# Nanobody substitutions against the HSR domain of interferon-induced protein 75

A leucine on a short loop between helices was the landmark of this site, a hydrophobic side chain next to a polar glutamine and asparagine. The target was the HSR domain of interferon-induced protein 75 from Mus caroli, and the binder was a nanobody (VHH). All structures and outcomes here were computed rather than measured, so real binding may differ.

Target sequence: MFTLTKALEKALLQHFIYMKVNIAYAINKSFPFFETLRDNSFITERMYKESLEACQNLVPLSKVVHNILTSLEQTFQPSVLLTLFSQVNLREYPSLVAIFRSFRNVGY

Starting nanobody: QLQLVESGGGLVQAGGSLRLSCTASGRTYVMGWFRQGPGKEREFVARIIWSSGSTYYADSVKGRFTISRDNAKNTLYLQMNSLKSEDTAVYYCAARGLDDVNLYLSVVSWGKGTRVTVSS

Here is the predicted structure of the unmutated complex.
Amino acid sequence: MFTLTKALEKALLQHFIYMKVNIAYAINKSFPFFETLRDNSFITERMYKESLEACQNLVPLSKVVHNILTSLEQTFQPSVLLTLFSQVNLREYPSLVAIFRSFRNVGY
Amino acid sequence: QLQLVESGGGLVQAGGSLRLSCTASGRTYVMGWFRQGPGKEREFVARIIWSSGSTYYADSVKGRFTISRDNAKNTLYLQMNSLKSEDTAVYYCAARGLDDVNLYLSVVSWGKGTRVTVSS
């Protein structure tokens, strides 16, 4: 794993903030978005449970996802991008592919 | 596409009762009721998990409203008792389907709404 420069980490965070709504709309089904984040310790079991309960209470999925992304922003670790744009998520959420590509250009 | 058709709205005096119905065109994971009063944002009322029958209510309606379902008719009900003027709203049926292969939660589908007016 390459060590990220402070400048690159800041640029990745700014682009993440910019793309939160686009990411939220790309997540059109619950599995495995929430599970991959919980399994990799980017969200707590409580956050996971609360997100599924919100879905059970008919909160729109994009809003539930956006709330999770906002929490990730506040504790931002660039490694979360590896989970968000993992092969499984890119397969299950094809709309993420264009967003993933936009992250690959950050810092140039 | 999941279609939801509400019925049962009308004019009722304060203290009265009314029963709303909503028929779904297909299988659902969860169904519920939202309402929107004049000049207000749409708010959650109640929901029921279709398979288990587990219910959840907004605090403002607890003890007065009962959500229920009839599996044979694929129909959701809201029994509204002890109605108050603040219950005046358009009531919307809402549902989320579930992909049974992978337990995915689909987007929320909405009915057109049924009007409830509670007069003093």
């Amino acid at each position: 794993m390459f060590t990220l420069t402070k400048a690159l980490e800041k640029a990745l965070l700014q682009h993440f903030i910019y793309m939160k709504v686009n990411i939220a709309y790309a997540i059109n089904k619950s599995f495995p978005f929430f599970e991959t984040l919980r399994d990799n310790s980017f969200i707590t079991e409580r956050m996971y449970k609360e997100s599924l309960e919100a879905c059970q209470n008919l909160v729109p999925l994009s809003k539930v996802v956006h709330n999770i992304l906002t929490s990730l922003e506040q504790t931002f670790q660039p490694s979360v991008l590896l989970t968000l744009f993992s092969q499984v998520n890119l397969r299950e959420y094809p709309s993420l592919v264009a967003i993933f590509r936009s992250f690959r250009n950050v810092g140039y | 596409q999941l279609q939801l058709v509400e019925s049962g709205g009308g004019l009722v005096q304060a203290g009265g009762s009314l029963r709303l119905s909503c028929t779904a065109s297909g299988r659902t994971y969860v169904m519920g009721w939202f309402r929107q009063g004049p000049g207000k944002e749409r708010e959650f009322v109640a929901r029921i998990i279709w398979s288990s029958g587990s219910t959840y209510y907004a605090d403002s309606v607890k003890g007065r409203f009962t959500i229920s379902r009839d599996n044979a008719k694929n129909t959701l009900y809201l029994q509204m008792n002890s109605l108050k003027s603040e219950d005046t709203a358009v009531y919307y049926c809402a549902a989320r389907g579930l992909d049974d292969v992978n337990l995915y939660l689909s987007v929320v589908s909405w009915g057109k709404g049924t009007r409830v007016t509670v007069s003093s």

Numbering runs sequentially along each chain and follows no antibody scheme. Each candidate carried one substitution and was compared with the incumbent, the best design up to that point. The starting nanobody could not be placed on the target with confidence.

## N102I

Replacing N102, in the binder's CDR3 loop, with isoleucine was predicted to impair binding. A polar amide gave way to a branched hydrocarbon, but neither version had a reliable pose, so no contact could explain the loss.

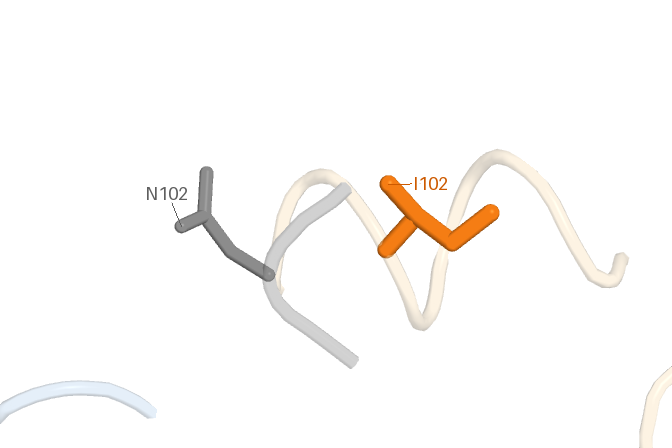
N102I, with the old binder laid onto the new pose, the old side chain gray and the new one orange; target residues, blue in other close-ups, are too distant to be drawn. Here and below, any dashes link polar atoms that lie close in one sampled model; a bond that most other predictions lack is treated as absent in the text.

## Y56L

Y56L, at the edge of the binder's CDR2, also impaired predicted binding. Leucine kept some of tyrosine's hydrophobic character while giving up its ring and hydroxyl. The complex was uncertain before and after, leaving the cause unknown.

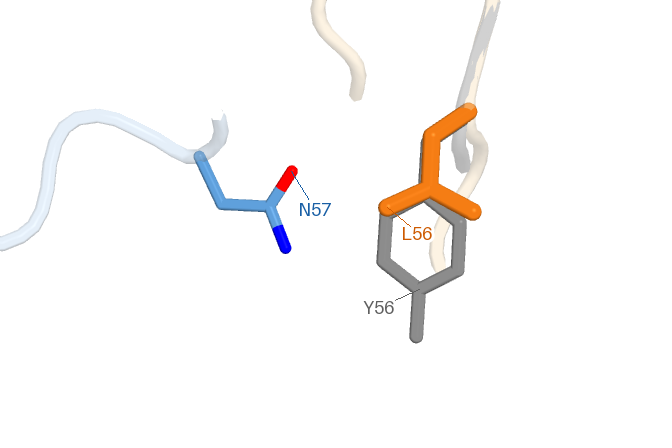
Binder substitution Y56L with target N57.

## R96K

Lysine in place of R96, near the start of the binder's CDR3, was expected to impair binding. The positive charge survived, but arginine's flat guanidinium group, which can donate hydrogen bonds in several directions, did not. Without a dependable pose for either design, that difference could not be tied to a target residue.

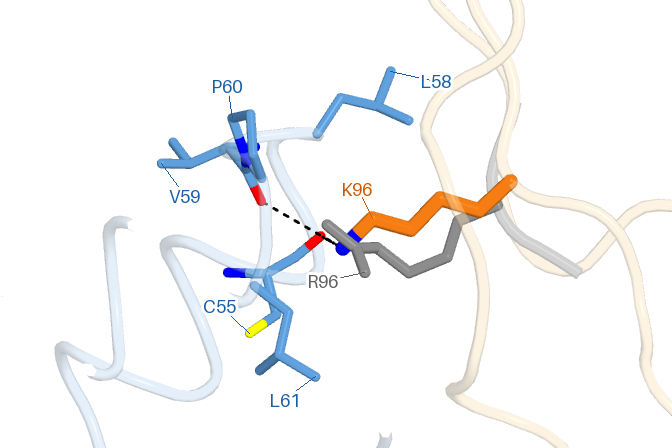
Binder substitution R96K with target C55, L58, V59, P60 and L61.

## Y104V

Predicted binding stayed about the same with Y104V, in the binder's CDR3. Although valine is much smaller than tyrosine, both placements were too uncertain to show whether the ring had a role. The starting design remained the incumbent.

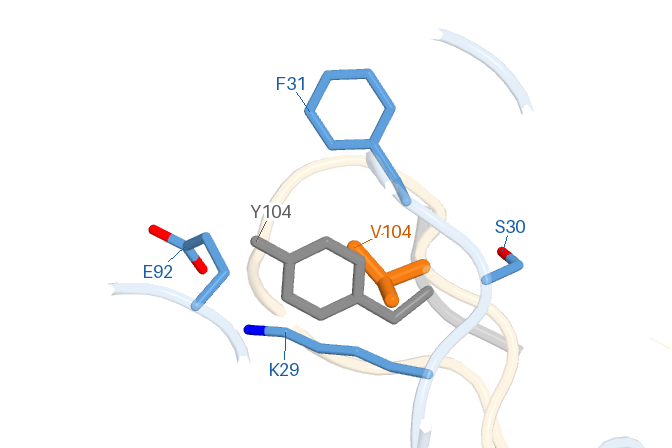
Binder substitution Y104V with target K29, S30, F31 and E92.

## R96Q

Glutamine at binder position 96 made little difference to predicted binding and was not kept. Again, neither design docked convincingly. Since neutral glutamine was tolerated and charged lysine was not, charge alone seemed a poor guide to this position.

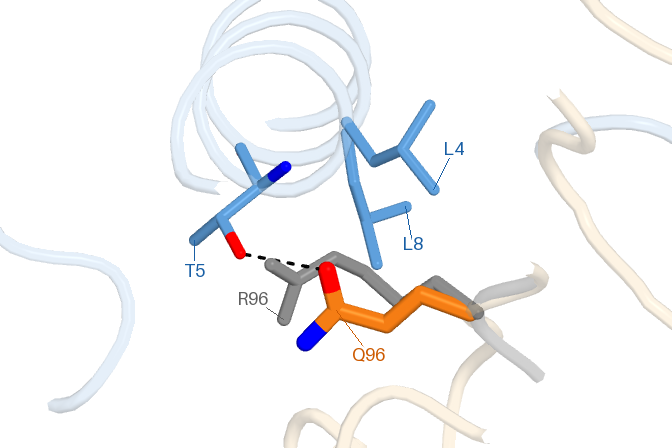
R96Q, with the old binder laid onto the new pose, and target L4, T5 and L8.

## L105Y

The CDR3 substitution L105Y probably impaired predicted binding, though the result carried some doubt. It gave the binder a larger, aromatic side chain with a polar tip. No trustworthy interface emerged to account for the effect, and leucine stayed.

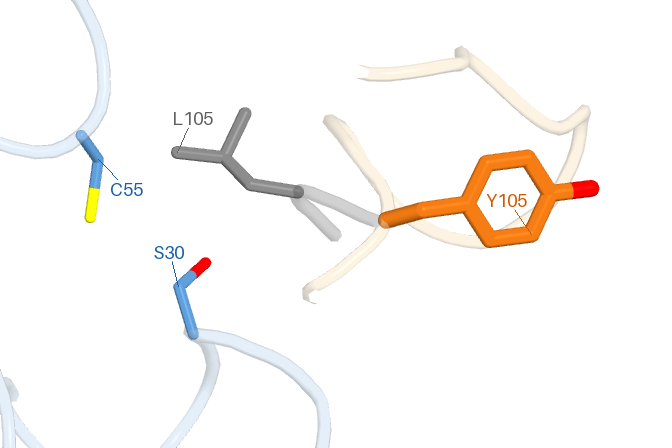
Binder substitution L105Y with target S30 and C55.

## Y56N

Asparagine at binder position 56 was predicted to improve binding slightly, and this candidate became the incumbent. The nanobody now took a credible pose, in which its N56 hydrogen-bonded to target N57. Amides can both donate and accept hydrogen bonds, so they pair well. A short polar side chain plausibly suited this spot better than bulky tyrosine or leucine, whose side chain cannot make such a bond.

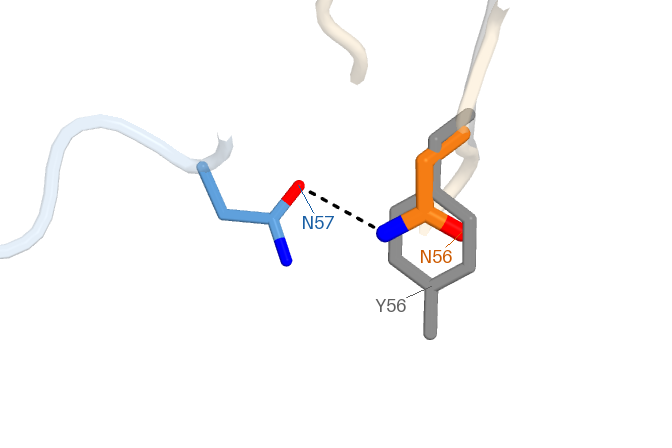
Binder substitution Y56N with target N57.

## A95M

Against the new incumbent, A95M at the base of CDR3 was predicted to impair binding. Binder A95 had only grazed target L58, and with methionine the pose became uncertain. The longer side chain may have crowded the interface or disturbed the foot of the loop.

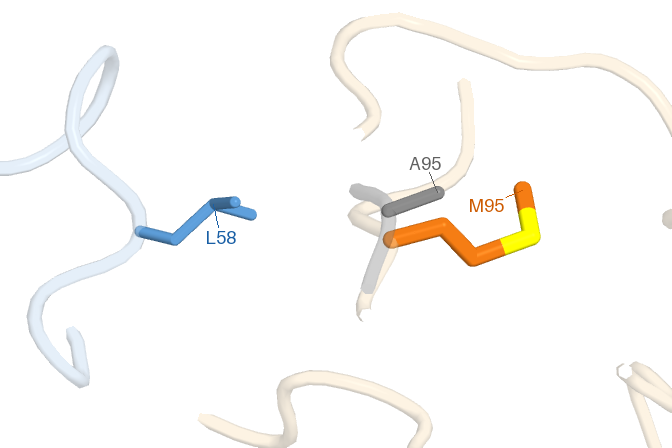
Binder substitution A95M with target L58.

## R96K again

Repeated with N56 in place, R96K once more impaired predicted binding. This time the incumbent offered a clue: binder R96 donated a hydrogen bond to the backbone of target V59, whereas the lysine candidate had no reliable placement. Lysine may have lacked the reach or geometry to serve the same backbone carbonyl.

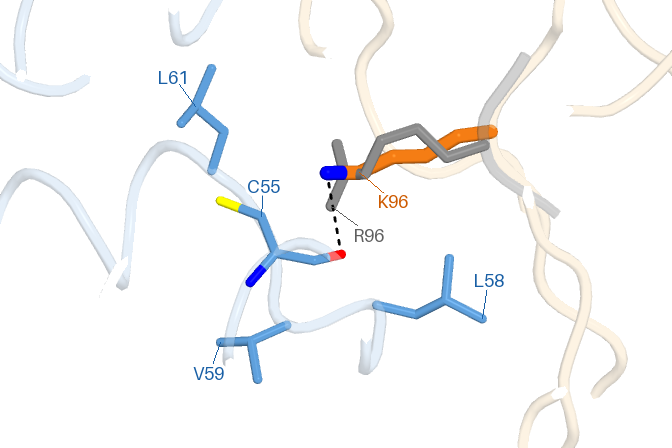
Binder substitution R96K with target C55, L58, V59 and L61.

## V108N

Binding was expected to be impaired by V108N, near the end of CDR3. Binder V108 had rested against target L58, and the complex lost its definition with asparagine. The two side chains are similar in size, so the likelier problem was a polar amide facing a leucine that could not satisfy its hydrogen bonds.

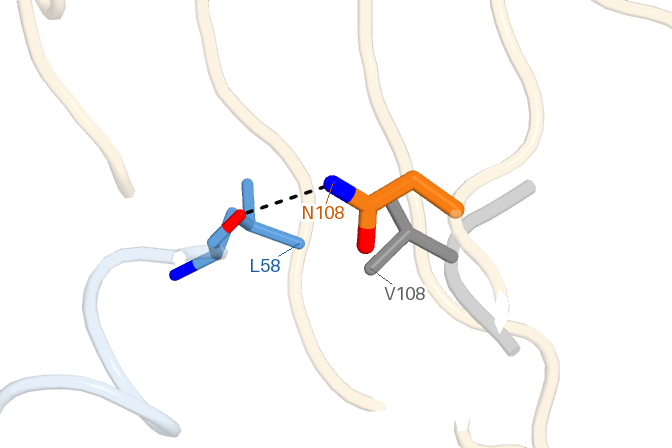
Binder substitution V108N with target L58.

## Y29R

The candidate carrying Y29R, in CDR1, had impaired binding in the prediction. Binder Y29 had both lain against target Q56 and hydrogen-bonded to it; the arginine version could not be placed confidently. Arginine can also donate hydrogen bonds, so tyrosine's rigid ring may have mattered, or the added charge may have been unwelcome.

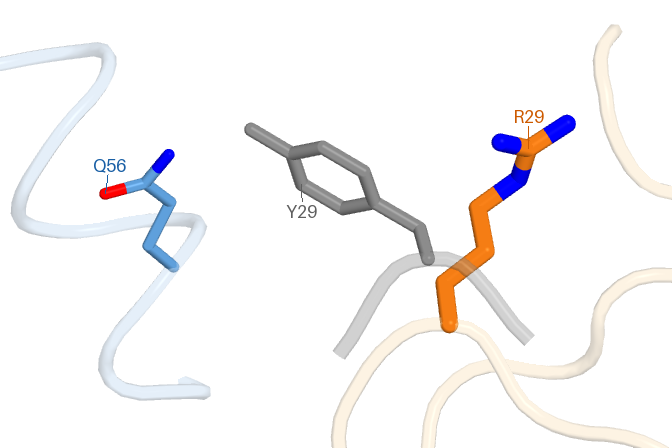
Binder substitution Y29R with target Q56.

## S106T

S106T, in CDR3, left predicted binding essentially unchanged. Binder S106 had hydrogen-bonded to the backbone of target N28 and touched N28 and L61. Threonine bonded to the backbones of target I27 and N28 and added a main-chain hydrogen bond with N28. Elsewhere, binder Y104 gained contact with target L61, but binder Y29 lost its hydrogen bond to target Q56. Gains and losses may have cancelled, and serine was retained.

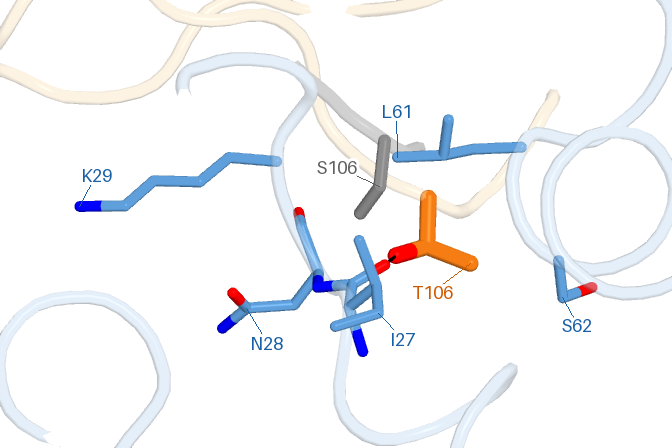
Binder substitution S106T with target I27, N28, K29, L61 and S62.

## A94M

Methionine at binder position 94, where the framework meets CDR3, was predicted to impair binding. The alanine had made only glancing contact with target L58, and enlarging it left the pose unresolved. Together with A95M, this suggested little spare room at the base of the loop.

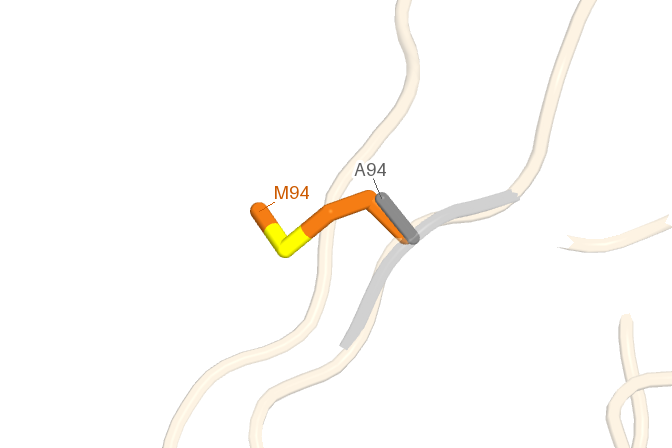
A94M, with the old binder laid onto the new pose and no target residue near enough to draw.

## L103H

A slight improvement in predicted binding came with L103H, in CDR3, which joined Y56N in the incumbent. Binder L103 had leaned on target F31, whereas histidine found no consistent partner. Meanwhile, binder R96 gained a hydrogen bond to the backbone of target C55. The benefit may therefore have been indirect, through a shift in how the loop sat.

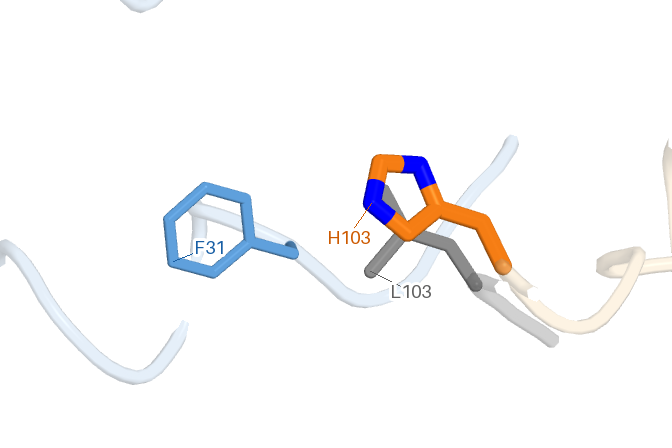
Binder substitution L103H with target F31.

## V108I

V108I was predicted to improve binding and was carried forward. Valine had contacted target L58, while isoleucine, one carbon larger, reached both L58 and P60. Binder R96 also settled against target L58. Read alongside V108N, this pointed to a hydrophobic patch that rewarded a slightly larger nonpolar side chain and disfavored a polar one.

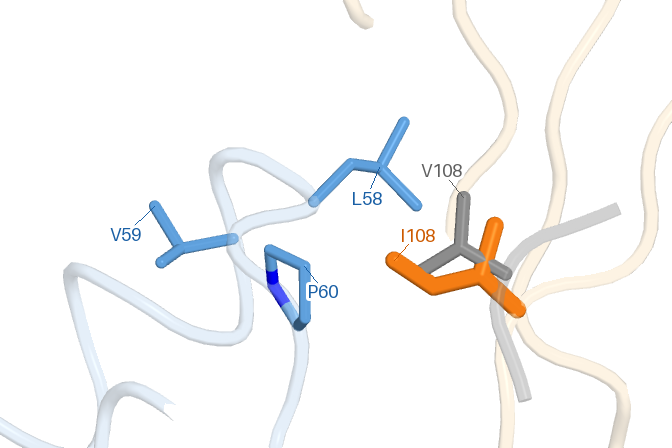
Binder substitution V108I with target L58, V59 and P60.

## H103L

Restoring leucine at binder position 103 had no appreciable effect on predicted binding, so histidine stayed. Leucine lay against target K29 and F31, and binder Y104 gained contact with target C55. However, binder R96 lost both its hydrogen bond to the C55 backbone and its contact with target L58. The loop appeared to trade one set of contacts for another, and histidine's earlier edge was not evident with I108 present.

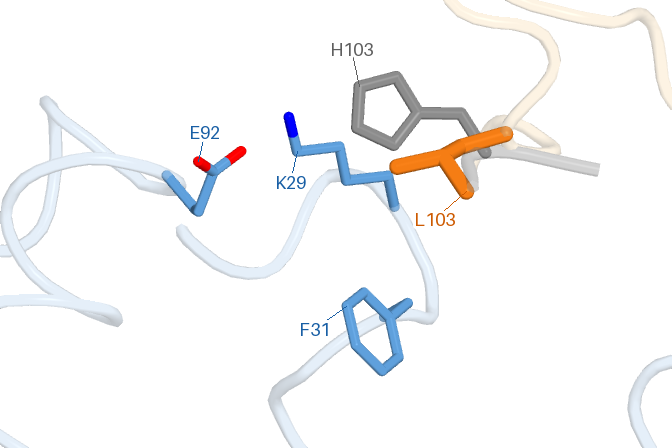
Binder substitution H103L with target K29, F31 and E92.

## S106G

Removing the side chain at binder position 106, through S106G, was predicted to improve binding greatly, and the candidate became the incumbent. By this stage serine only brushed target N28; glycine formed a main-chain hydrogen bond with it. Binder Y104 gained a main-chain bond with target S30 and contact with C55, and binder H103 now met target F31, although binder R96 lost its contact with target L58.

Glycine's small size and backbone freedom may have let CDR3 lie closer along the target loop. Threonine had also made a main-chain bond with N28, without benefit in an earlier incumbent, so that bond alone seemed unlikely to explain the gain.

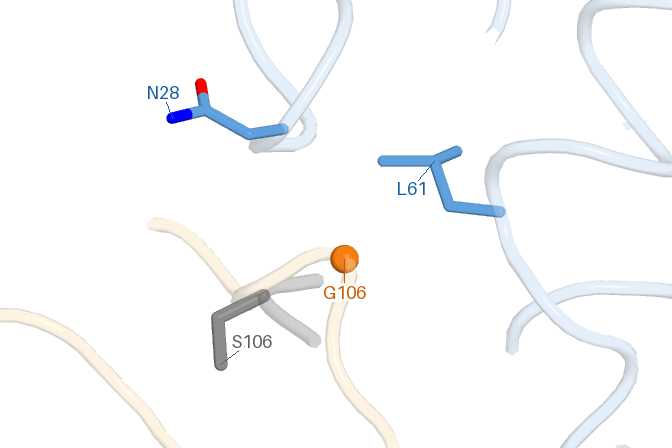
Binder substitution S106G with target N28 and L61.

## Y56N, L103H, S106G and V108I together

The best design carried these four substitutions. Its predicted binding was far better than that of the start, and its interface was modelled with moderate confidence.

Final nanobody: QLQLVESGGGLVQAGGSLRLSCTASGRTYVMGWFRQGPGKEREFVARIIWSSGSTNYADSVKGRFTISRDNAKNTLYLQMNSLKSEDTAVYYCAARGLDDVNHYLGVISWGKGTRVTVSS

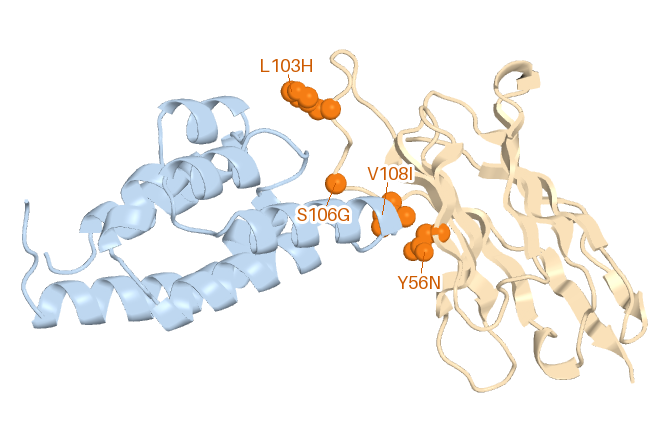
The whole final complex, with the target pale blue, the binder pale orange and the side chains that differ from the start as orange spheres.

## What the target wanted from a binder

The predictions favored a nonpolar surround for target L58, supplied by binder V30, F34 and I108, with isoleucine extending to target V59 and P60. Beside that patch, target Q56 and N57 favored hydrogen-bonding partners: binder Y29 for Q56, a short amide at binder position 56 for N57, and binder R47 for both the Q56 backbone and N57. Binder I49 also lay against Q56, although it, V30, F34 and R47 were never varied.

The target's backbone offered the other main foothold. Binder R96 bonded to it at C55 and V59, while the main chain of binder Y104 and G106 paired with target S30 and N28. Glycine was the favored residue at 106, whereas 103 accepted histidine or leucine when last compared.

On the binder, the predictions argued against methionine at 94 or 95, lysine at 96, arginine at 29, leucine at 56 and asparagine at 108. Isoleucine at 102 and probably tyrosine at 105 were also disfavored, though only tested before a reliable pose had emerged.